# A minibinder against a Shimazuella EthD family reductase

An isoleucine on one helix of the target, an EthD family reductase from Shimazuella, offers the starting binder both a hydrophobic side chain and a backbone hydrogen bond. Around it lie polar helix residues and the face of a β-sheet. The 88-residue binder meets this site mainly with two helices.

Target sequence: MYKLLILFKKPENEEEFEHFYYEEFIPLAVNIDGLERMELTKIKPPFGIARDIPSPFDLQIEFYFQTKQTFQFFINESELGQEFQEKLSSYTAPIYTLAWGQTEVISKSEIVARYNEHLIRSSSQ

Starting binder: GQRFDGDFNLFFLLDALQKGQLPDNSASISLDGGVSVDVVVDPDRGIIRIRVNDKTFVYDENDPDFTWAQIIRDVFDAVRAARAALAQ

Backbone model:
């Protein structure tokens, strides 16, 4: 599954950012063809950090696409991808960072299976 | 193993351009369907040149009408048009 990752720094005006999020961002996200899900993470500073050290990021948003083709269509030619980039650019340009990649969901049972397979191969040597 | 494919894409090309992060002030990408996008920046003059196949756009950052939204719209429109032309 392919994902688009969007990281926001803390906005200077939280009310304006909430307005952007609910009135501009979410309505576009609702209409993205081939979007499997969106995940939202409010980022907290780690414990034990000096209280005056700012977190570099405040909010993480991840768009998960059903296929490589639906992801590539969105980012390279779709009207919604264009409109989405225009909105990020016009309002949030100084505070967002983008990344993308292929993701794999690995269940605990699959972790155990992979580890057991590794142990078998290692013992044969 | 999780892997990131290293292909540049239009969304990220335009983002890097806007943020002034293009190495050597230039980039070229190839998109599916035979579409190429080339960007060259002259930072001293504030001139941005973008080519999508046969179509060239020139922008001046000092123009009072300059917007990134216009660049994003123009380039996406040009990519869609080039894809449509090549699909026939």
């Amino acid at each position: 599954m392919y994902k688009l990752l969007i990281l926001f720094k803390k906005p200077e005006n939280e009310e304006e950012f909430e307005h952007f999020y609910y009135e501009e961002f979410i309505p576009l996200a609702v209409n993205i063809d081939g979007l499997e899900r969106m995940e939202l993470t409010k980022i907290k500073p780690p414990f034990g950090i000096a209280r005056d050290i700012p977190s570099p990021f405040d909010l993480q948003i991840e768009f998960y696409f059903q296929t490589k083709q639906t992801f590539q269509f969105f980012i390279n030619e779709s009207e919604l991808g264009q409109e989405f980039q225009e909105k990020l650019s016009s309002y949030t340009a100084p505070i967002y960072t983008l990344a993308w990649g292929q993701t794999e969901v690995i269940s605990k049972s699959e972790i155990v299976a992979r580890y057991n397979e590794h142990l078998i191969r290692s013992s044969s040597q | 193993g999780q892997r990131f494919d290293g292909d540049f894409n239009l969304f990220f090309l335009l983002d890097a351009l806007q943020k002034g992060q293009l190495p050597d002030n230039s980039a070229s990408i190839s998109l599916d369907g035979g579409v190429s996008v080339d960007v060259v920046v002259d930072p001293d003059r504030g001139i941005i040149r973008i080519r999508v196949n046969d179509k060239t756009f020139v922008y001046d950052e000092n123009d009072p009408d300059f917007t990134w939204a216009q660049i994003i719209r123009d380039v996406f429109d040009a990519v869609r048009a080039a894809r449509a032309a090549l699909a026939q």

All structures and binding effects here come from computation, not experiment. Each variant is built on the working design, the best so far, and compared with it. Mutations are always in the binder.

## The first helix and its surroundings

The first variant combines Phe4→Leu, Phe11→Ile and Lys19→Gln. Phe4 has no steady target contact. Phe11 packs against the target's Ile75, Phe84, Gln85, Leu88 and Leu98, and its backbone hydrogen-bonds to Ile75 and Gln85. Lys19 lies against target Tyr96 and bonds to its backbone. The combination is predicted to impair binding severely, and no reliable complex emerges. A β-branched isoleucine may suit the pocket poorly, or the lysine may be missed, but their effects cannot be separated.

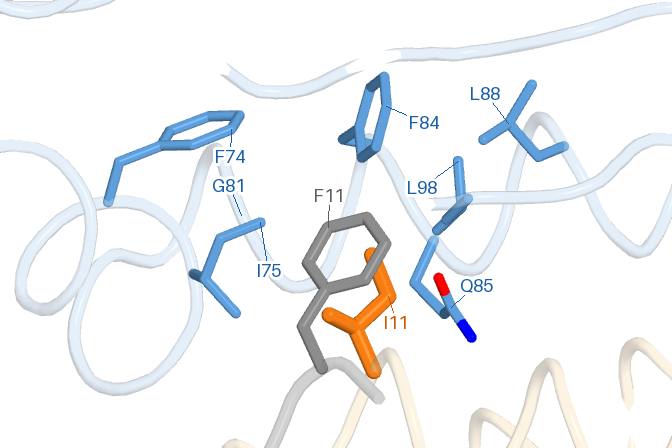
Phe11→Ile among target Ile75, Phe84, Gln85, Leu88 and Leu98, with the old side chain gray, the new one orange and target residues blue. Only one of the repeated predictions is pictured each time, with dashes for its possible hydrogen bonds; the text counts only contacts that most of the models share.

Asp77→Ala changes a residue on the second helix that only grazes target Gln82. This is predicted to improve binding, and the variant becomes the working design. Alanine is equally peripheral, while binder Arg73 now packs against its salt-bridge partner, target Glu86. The contacts explain little; alanine may stabilize the helix, and it removes a negative charge near an acidic part of the target.

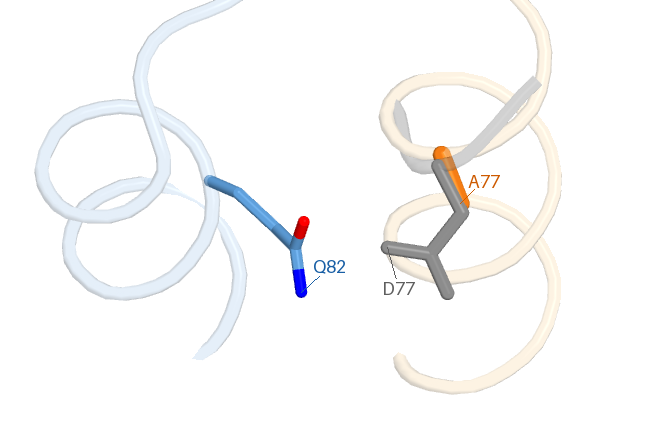
Asp77→Ala beside target Gln82.

Asn9→Gly, Leu31→Val and Arg83→Leu come together. The original residues rest on the target's Ile75, Asn76 and Glu77 respectively, and Arg83 also forms a salt bridge there. Predicted binding is essentially unchanged, so the working design stays. Gly9 makes only glancing contact, Val31 still reaches Asn76, and Leu83 keeps the packing without the charge pair. New contacts, from binder Asp7 to target Gln72 and binder Phe12 to target Phe71 and Ile75, may offset the losses.

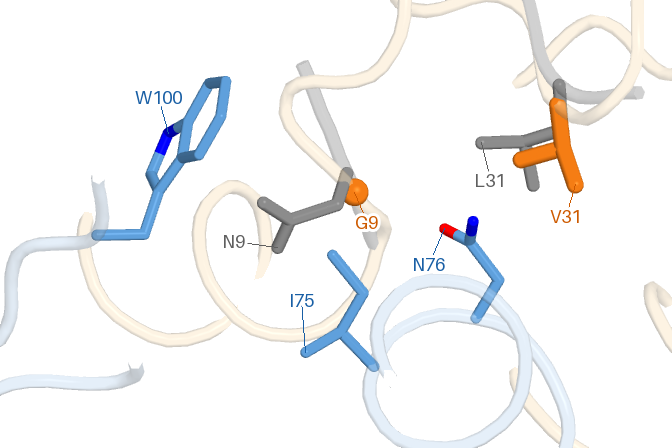
Asn9→Gly and Leu31→Val near target Ile75, Asn76 and Trp100.

## The hydrophobic pocket and the second helix

Another variant carries Phe11→Leu, Ala69→Thr and Phe76→Val. Phe11 fills the pocket beside target Ile75, Ala69 brushes target Glu86 and Ser89, and Phe76 covers target Ile75, Asn76, Glu77, Gly81 and Gln82. Together they are predicted to impair binding greatly, leaving the binder without a dependable placement. Valine probably cannot cover the ring's broad footprint, though no single mutation can be blamed.

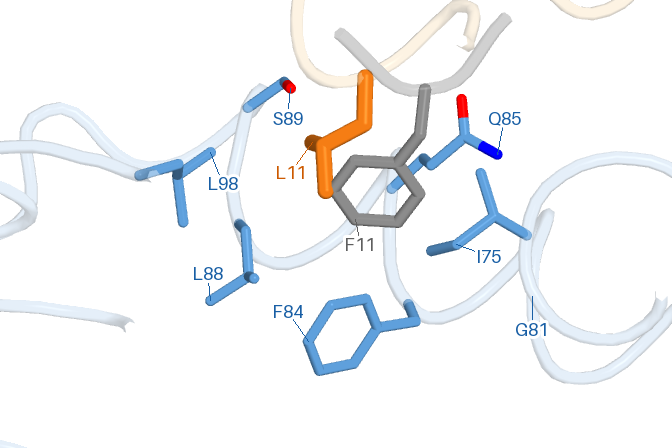
Phe11→Leu with target Ile75, Phe84, Gln85, Leu88 and Leu98.

Arg73→Ser replaces the arginine that packs and pairs with target Glu86. The change is predicted to impair binding and is dropped. Serine hydrogen-bonds to target Gln82 instead, apparently a poor trade for a long side chain with a complementary charge.

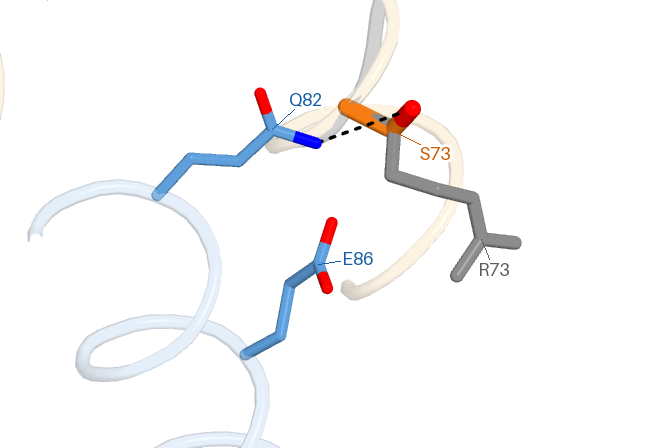
Arg73→Ser near target Gln82 and Glu86.

Phe11→Gln, on its own, replaces the ring held among the target's Ile75, Phe84, Leu88 and Leu98. The prediction is a large impairment of binding, with no trustworthy bound structure. An amide buried among these hydrocarbon side chains would likely give up water without finding enough new hydrogen bonds.

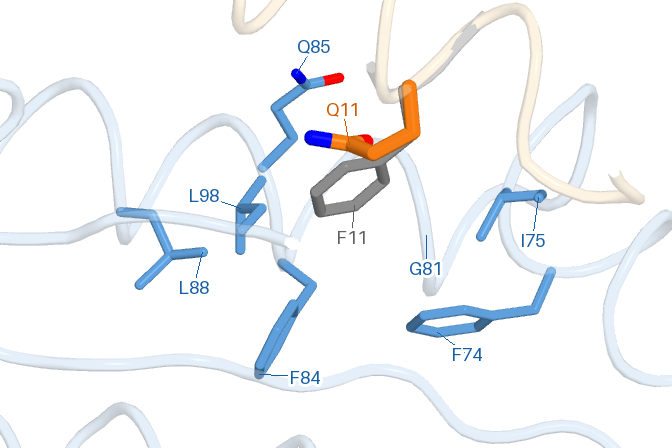
Phe11→Gln laid onto the earlier design's pose, among target Ile75, Phe84, Leu88 and Leu98.

Phe11→Leu appears again, now with Leu31→Asp and Arg83→Lys. Beforehand, Phe11 occupies the pocket, Leu31 touches target Asn76, and Arg83 pairs with target Glu77. This set is predicted to improve binding and becomes the working design.

Leu11 retains both backbone bonds and the packing on target Ile75, Phe84 and Gln85, but falls short of Leu88 and Leu98. Asp31 leaves the interface, and Lys83 rests on Glu77 without a salt bridge. Binder Phe8 gains packing and a backbone bond with target Asn76, while binder Asn9 takes over from Asp7 against target Trp100. This loop rearrangement may account for the gain. Leucine is evidently tolerated at position 11, which points to Ala69→Thr or Phe76→Val in the earlier setback.

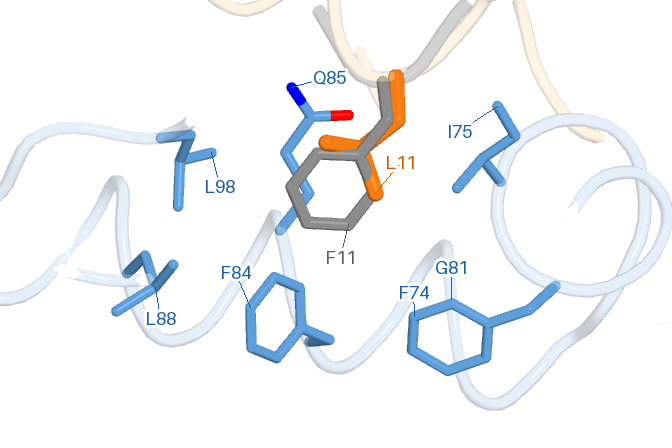
Phe11→Leu in the pocket lined by target Phe74, Ile75, Phe84, Gln85 and Leu98.

## The loops and the start of the first helix

Gly33→Glu alters a loop residue with no lasting target contact. Predicted binding holds level, and the mutation is not adopted. Glutamate also stays clear of the target, presumably facing solvent.

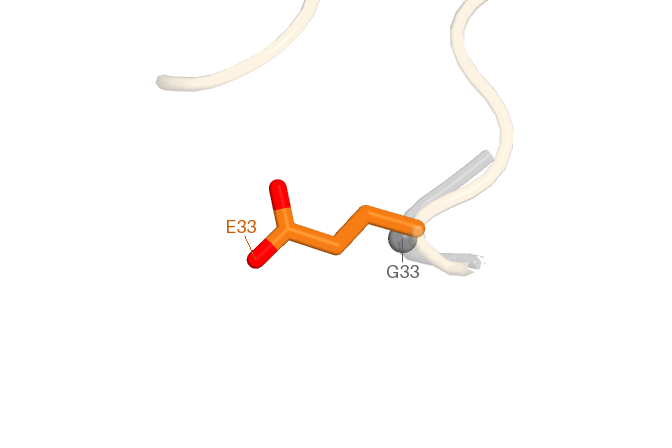
Gly33→Glu, with no target residue close enough to draw.

Asp7→Arg, Leu11→Thr and Arg80→Tyr each alter a contact. Asp7 forms a salt bridge with target Lys68, Leu11 sits in the pocket, and Arg80 hydrogen-bonds to the target's Glu77 backbone and to Gln82. The variant is predicted to impair binding sharply and cannot be placed with confidence. Any of the three could contribute: arginine would face a like charge, threonine is small and polar, and tyrosine lacks arginine's multiple hydrogen-bond donors.

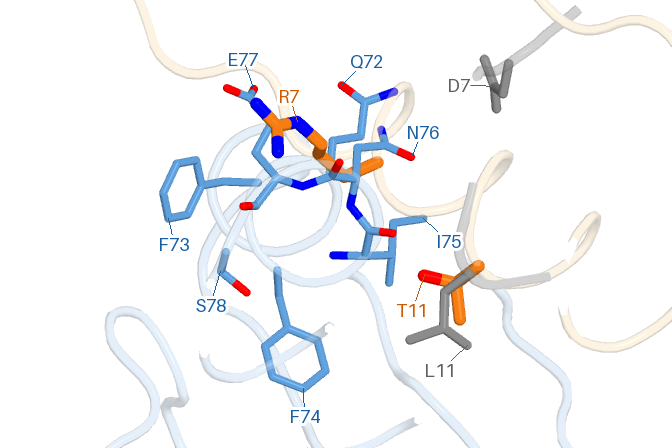
Leu11→Thr and Asp7→Arg laid onto the earlier design's pose, beside the target stretch from Gln72 to Ser78.

Asp5→Asn removes a charge from a loop position that makes no consistent target contact. The effect on predicted binding is negligible, and the working design stands. Asn5 likewise stays off the target, although binder Asp7 regains its contact with target Trp100.

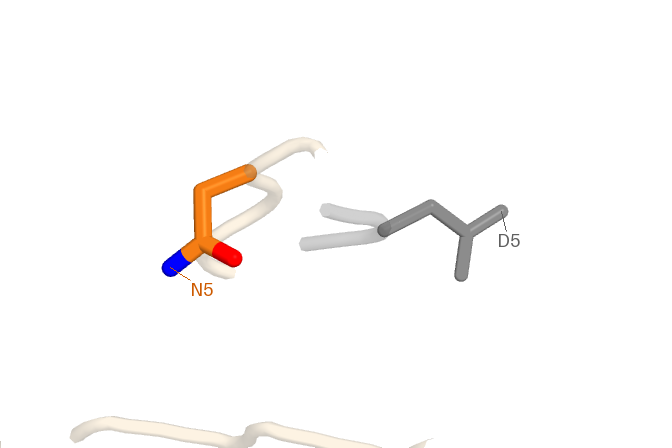
Asp5→Asn, with the old binder laid onto the new pose and no target residue near enough to show.

## The pocket and the sheet beside it

Leu11→Met and Phe12→Gly are combined with Gly33→Glu. Leu11 packs on target Ile75, Phe84 and Gln85. Phe12 spreads over target Leu4, Ile75, Leu98, Ala99 and Trp100, and Gly33 is away from the interface. The three are predicted to improve binding and are all carried into the working design.

Met11 keeps leucine's contacts and adds target Phe74, Gly81 and Leu98, whereas Gly12 scarcely reaches Trp100. A flexible, unbranched side chain plausibly fits the pocket more fully, and removing the neighboring ring may let the helix settle. Gly33→Glu was neutral alone, so the gain probably comes from position 11, position 12 or both.

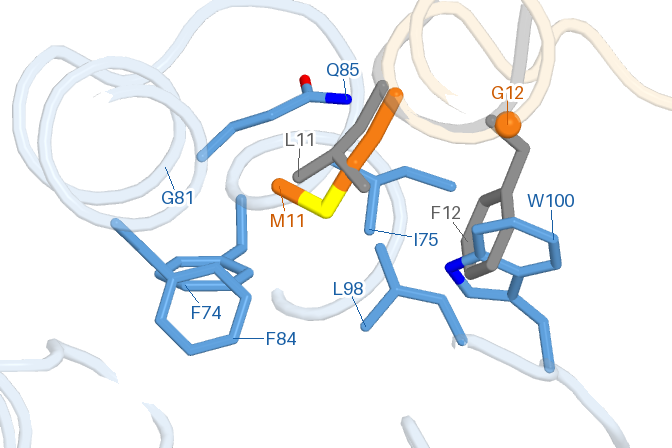
Leu11→Met and Phe12→Gly with target Phe74, Ile75, Phe84, Leu98 and Trp100.

Leu10→Ile, Met11→Trp and Leu14→Phe all fall on the first helix. Leu10 packs on target Asn76 and bonds to it through the backbone, Met11 fills the pocket, and Leu14 skims target Gln85. Binding is predicted to be heavily impaired, and the variant is set aside.

Ile10 and Phe14 keep their predecessors' contacts. Trp11 extends to target Leu4, Leu88 and Tyr96, hydrogen-bonding to the last, but loses the backbone bonds to Ile75 and Gln85. Binder Lys19, Ile72 and Arg80 each lose some packing, though a few contacts form elsewhere. The bulky indole may push the helix out of its seat.

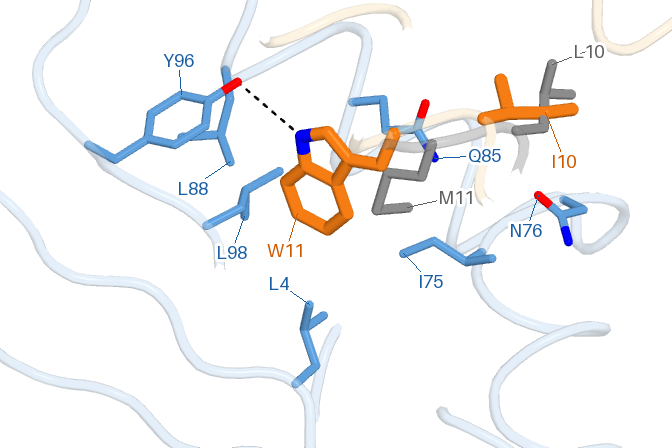
Met11→Trp and Leu10→Ile with target Leu4, Ile75, Asn76, Leu88, Tyr96 and Leu98.

## The target helices and the rim of the site

Asp15→Asn, Gln18→Ser and Phe76→Leu span both binder helices. Asp15 hydrogen-bonds to target Tyr96 and touches Leu98, Gln18 rests on target Ser89, and Phe76 lies over the target turn between Ile75 and Gln82. A large impairment of binding is predicted, and no convincing complex forms. Losing the flat ring may matter, as may weakening the polar rim.

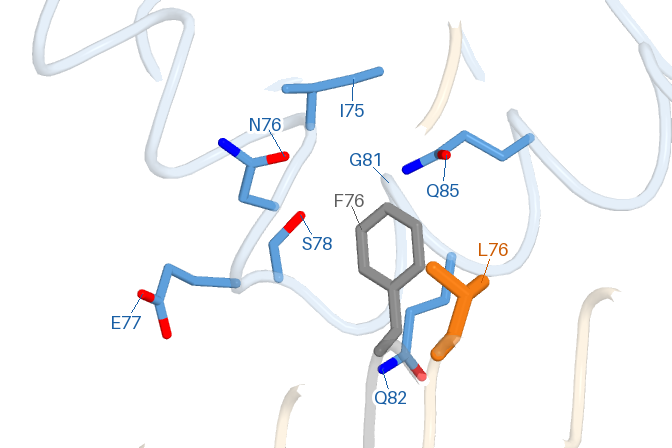
Phe76→Leu over target Ile75, Asn76, Glu77, Gly81 and Gln82.

Asn9→Asp, Leu10→Ser and Phe76→Arg affect residues that meet target Ile75, Asn76 and, for Phe76, the turn beyond them. These mutations are predicted to impair binding drastically, with the binder's position left uncertain. Arginine might seem a match for target Glu77, but the set strips hydrophobic cover from this patch. Every replacement of Phe76 comes with other mutations, so its importance remains an inference.

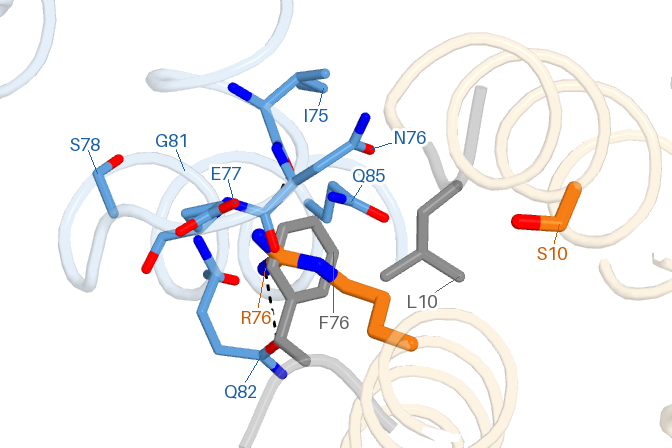
Phe76→Arg and Leu10→Ser near target Ile75, Asn76, Glu77 and Gln82.

Ile72→Phe enlarges a side chain lying against target Gln82, Gln85 and Glu86. Predicted binding is about the same, and isoleucine stays. The ring trades Gln82 for target Ser89, which binder Gln18 stops touching, so contacts seem to be redistributed without net gain.

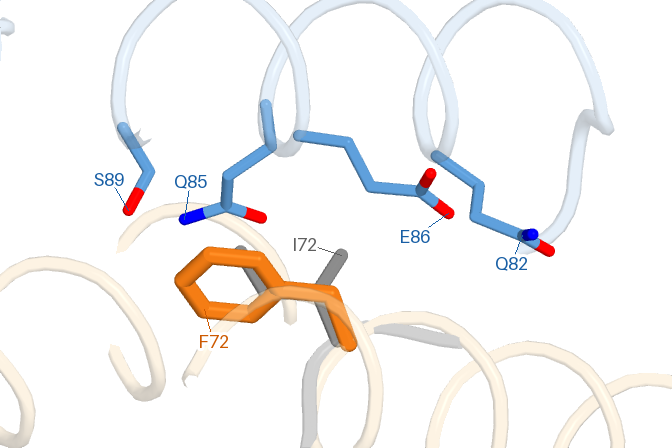
Ile72→Phe beside target Gln82, Gln85, Glu86 and Ser89.

Lys19→Glu reverses the charge of the residue that packs on target Tyr96 and bonds to its backbone. It is predicted to impair binding strongly and is not kept. The binder adopts a different pose, in which Glu19 pairs with target Lys68. Glutamate cannot donate a hydrogen bond to a backbone carbonyl, so it probably removes an anchor of the original arrangement.

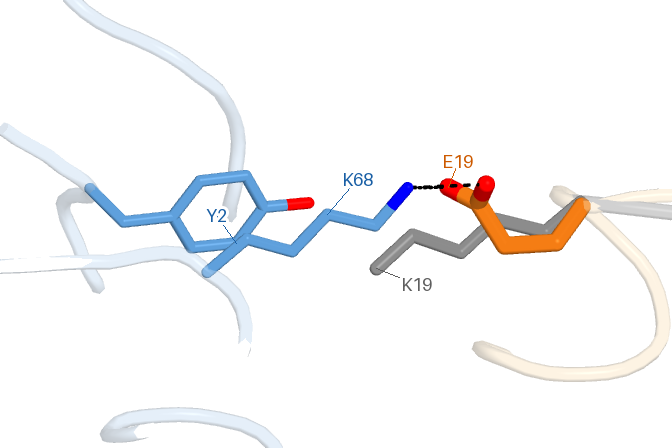
Lys19→Glu with target Tyr2 and Lys68, the old binder laid onto the new pose.

## The resulting design

The best design carries Phe11→Met, Phe12→Gly, Leu31→Asp, Gly33→Glu, Asp77→Ala and Arg83→Lys. It is predicted to bind far better than the start, with a confidently modelled interface.

Final binder: GQRFDGDFNLMGLLDALQKGQLPDNSASISDDEGVSVDVVVDPDRGIIRIRVNDKTFVYDENDPDFTWAQIIRDVFAAVRAAKAALAQ

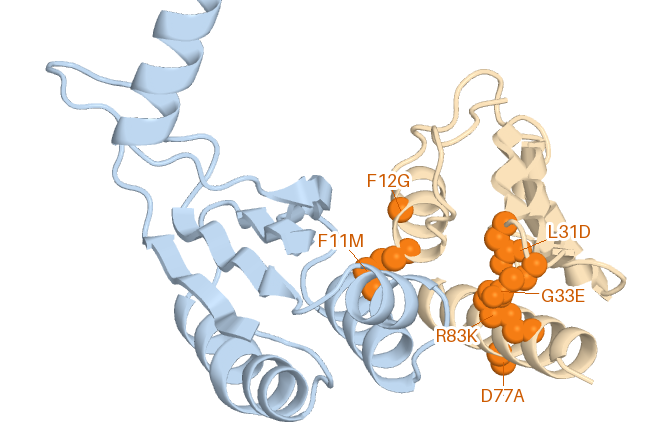
The whole final complex, with the target pale blue, the binder pale orange and side chains that differ from the start as orange spheres.

The predictions favor a hydrophobic side chain of moderate size at binder position 11, with its backbone bonded to target Ile75 and Gln85. Methionine features in the best design, and leucine and phenylalanine are accommodated. Glutamine is disfavored, as are the combinations containing isoleucine, threonine or tryptophan. Position 12 needs no large side chain alongside Met11.

Around this core, the predictions favor Lys19 as a hydrogen-bond donor to the target's Tyr96 backbone and Arg73 as a partner for target Glu86; an acid at 19 or serine at 73 is best avoided. They also support keeping the ring of Phe76 and, on similarly indirect evidence, binder Asp7, Leu10, Asp15 and Arg80. Alanine is preferred to aspartate at binder position 77, while positions 5, 31, 33, 72 and 83 appear to leave room for variation.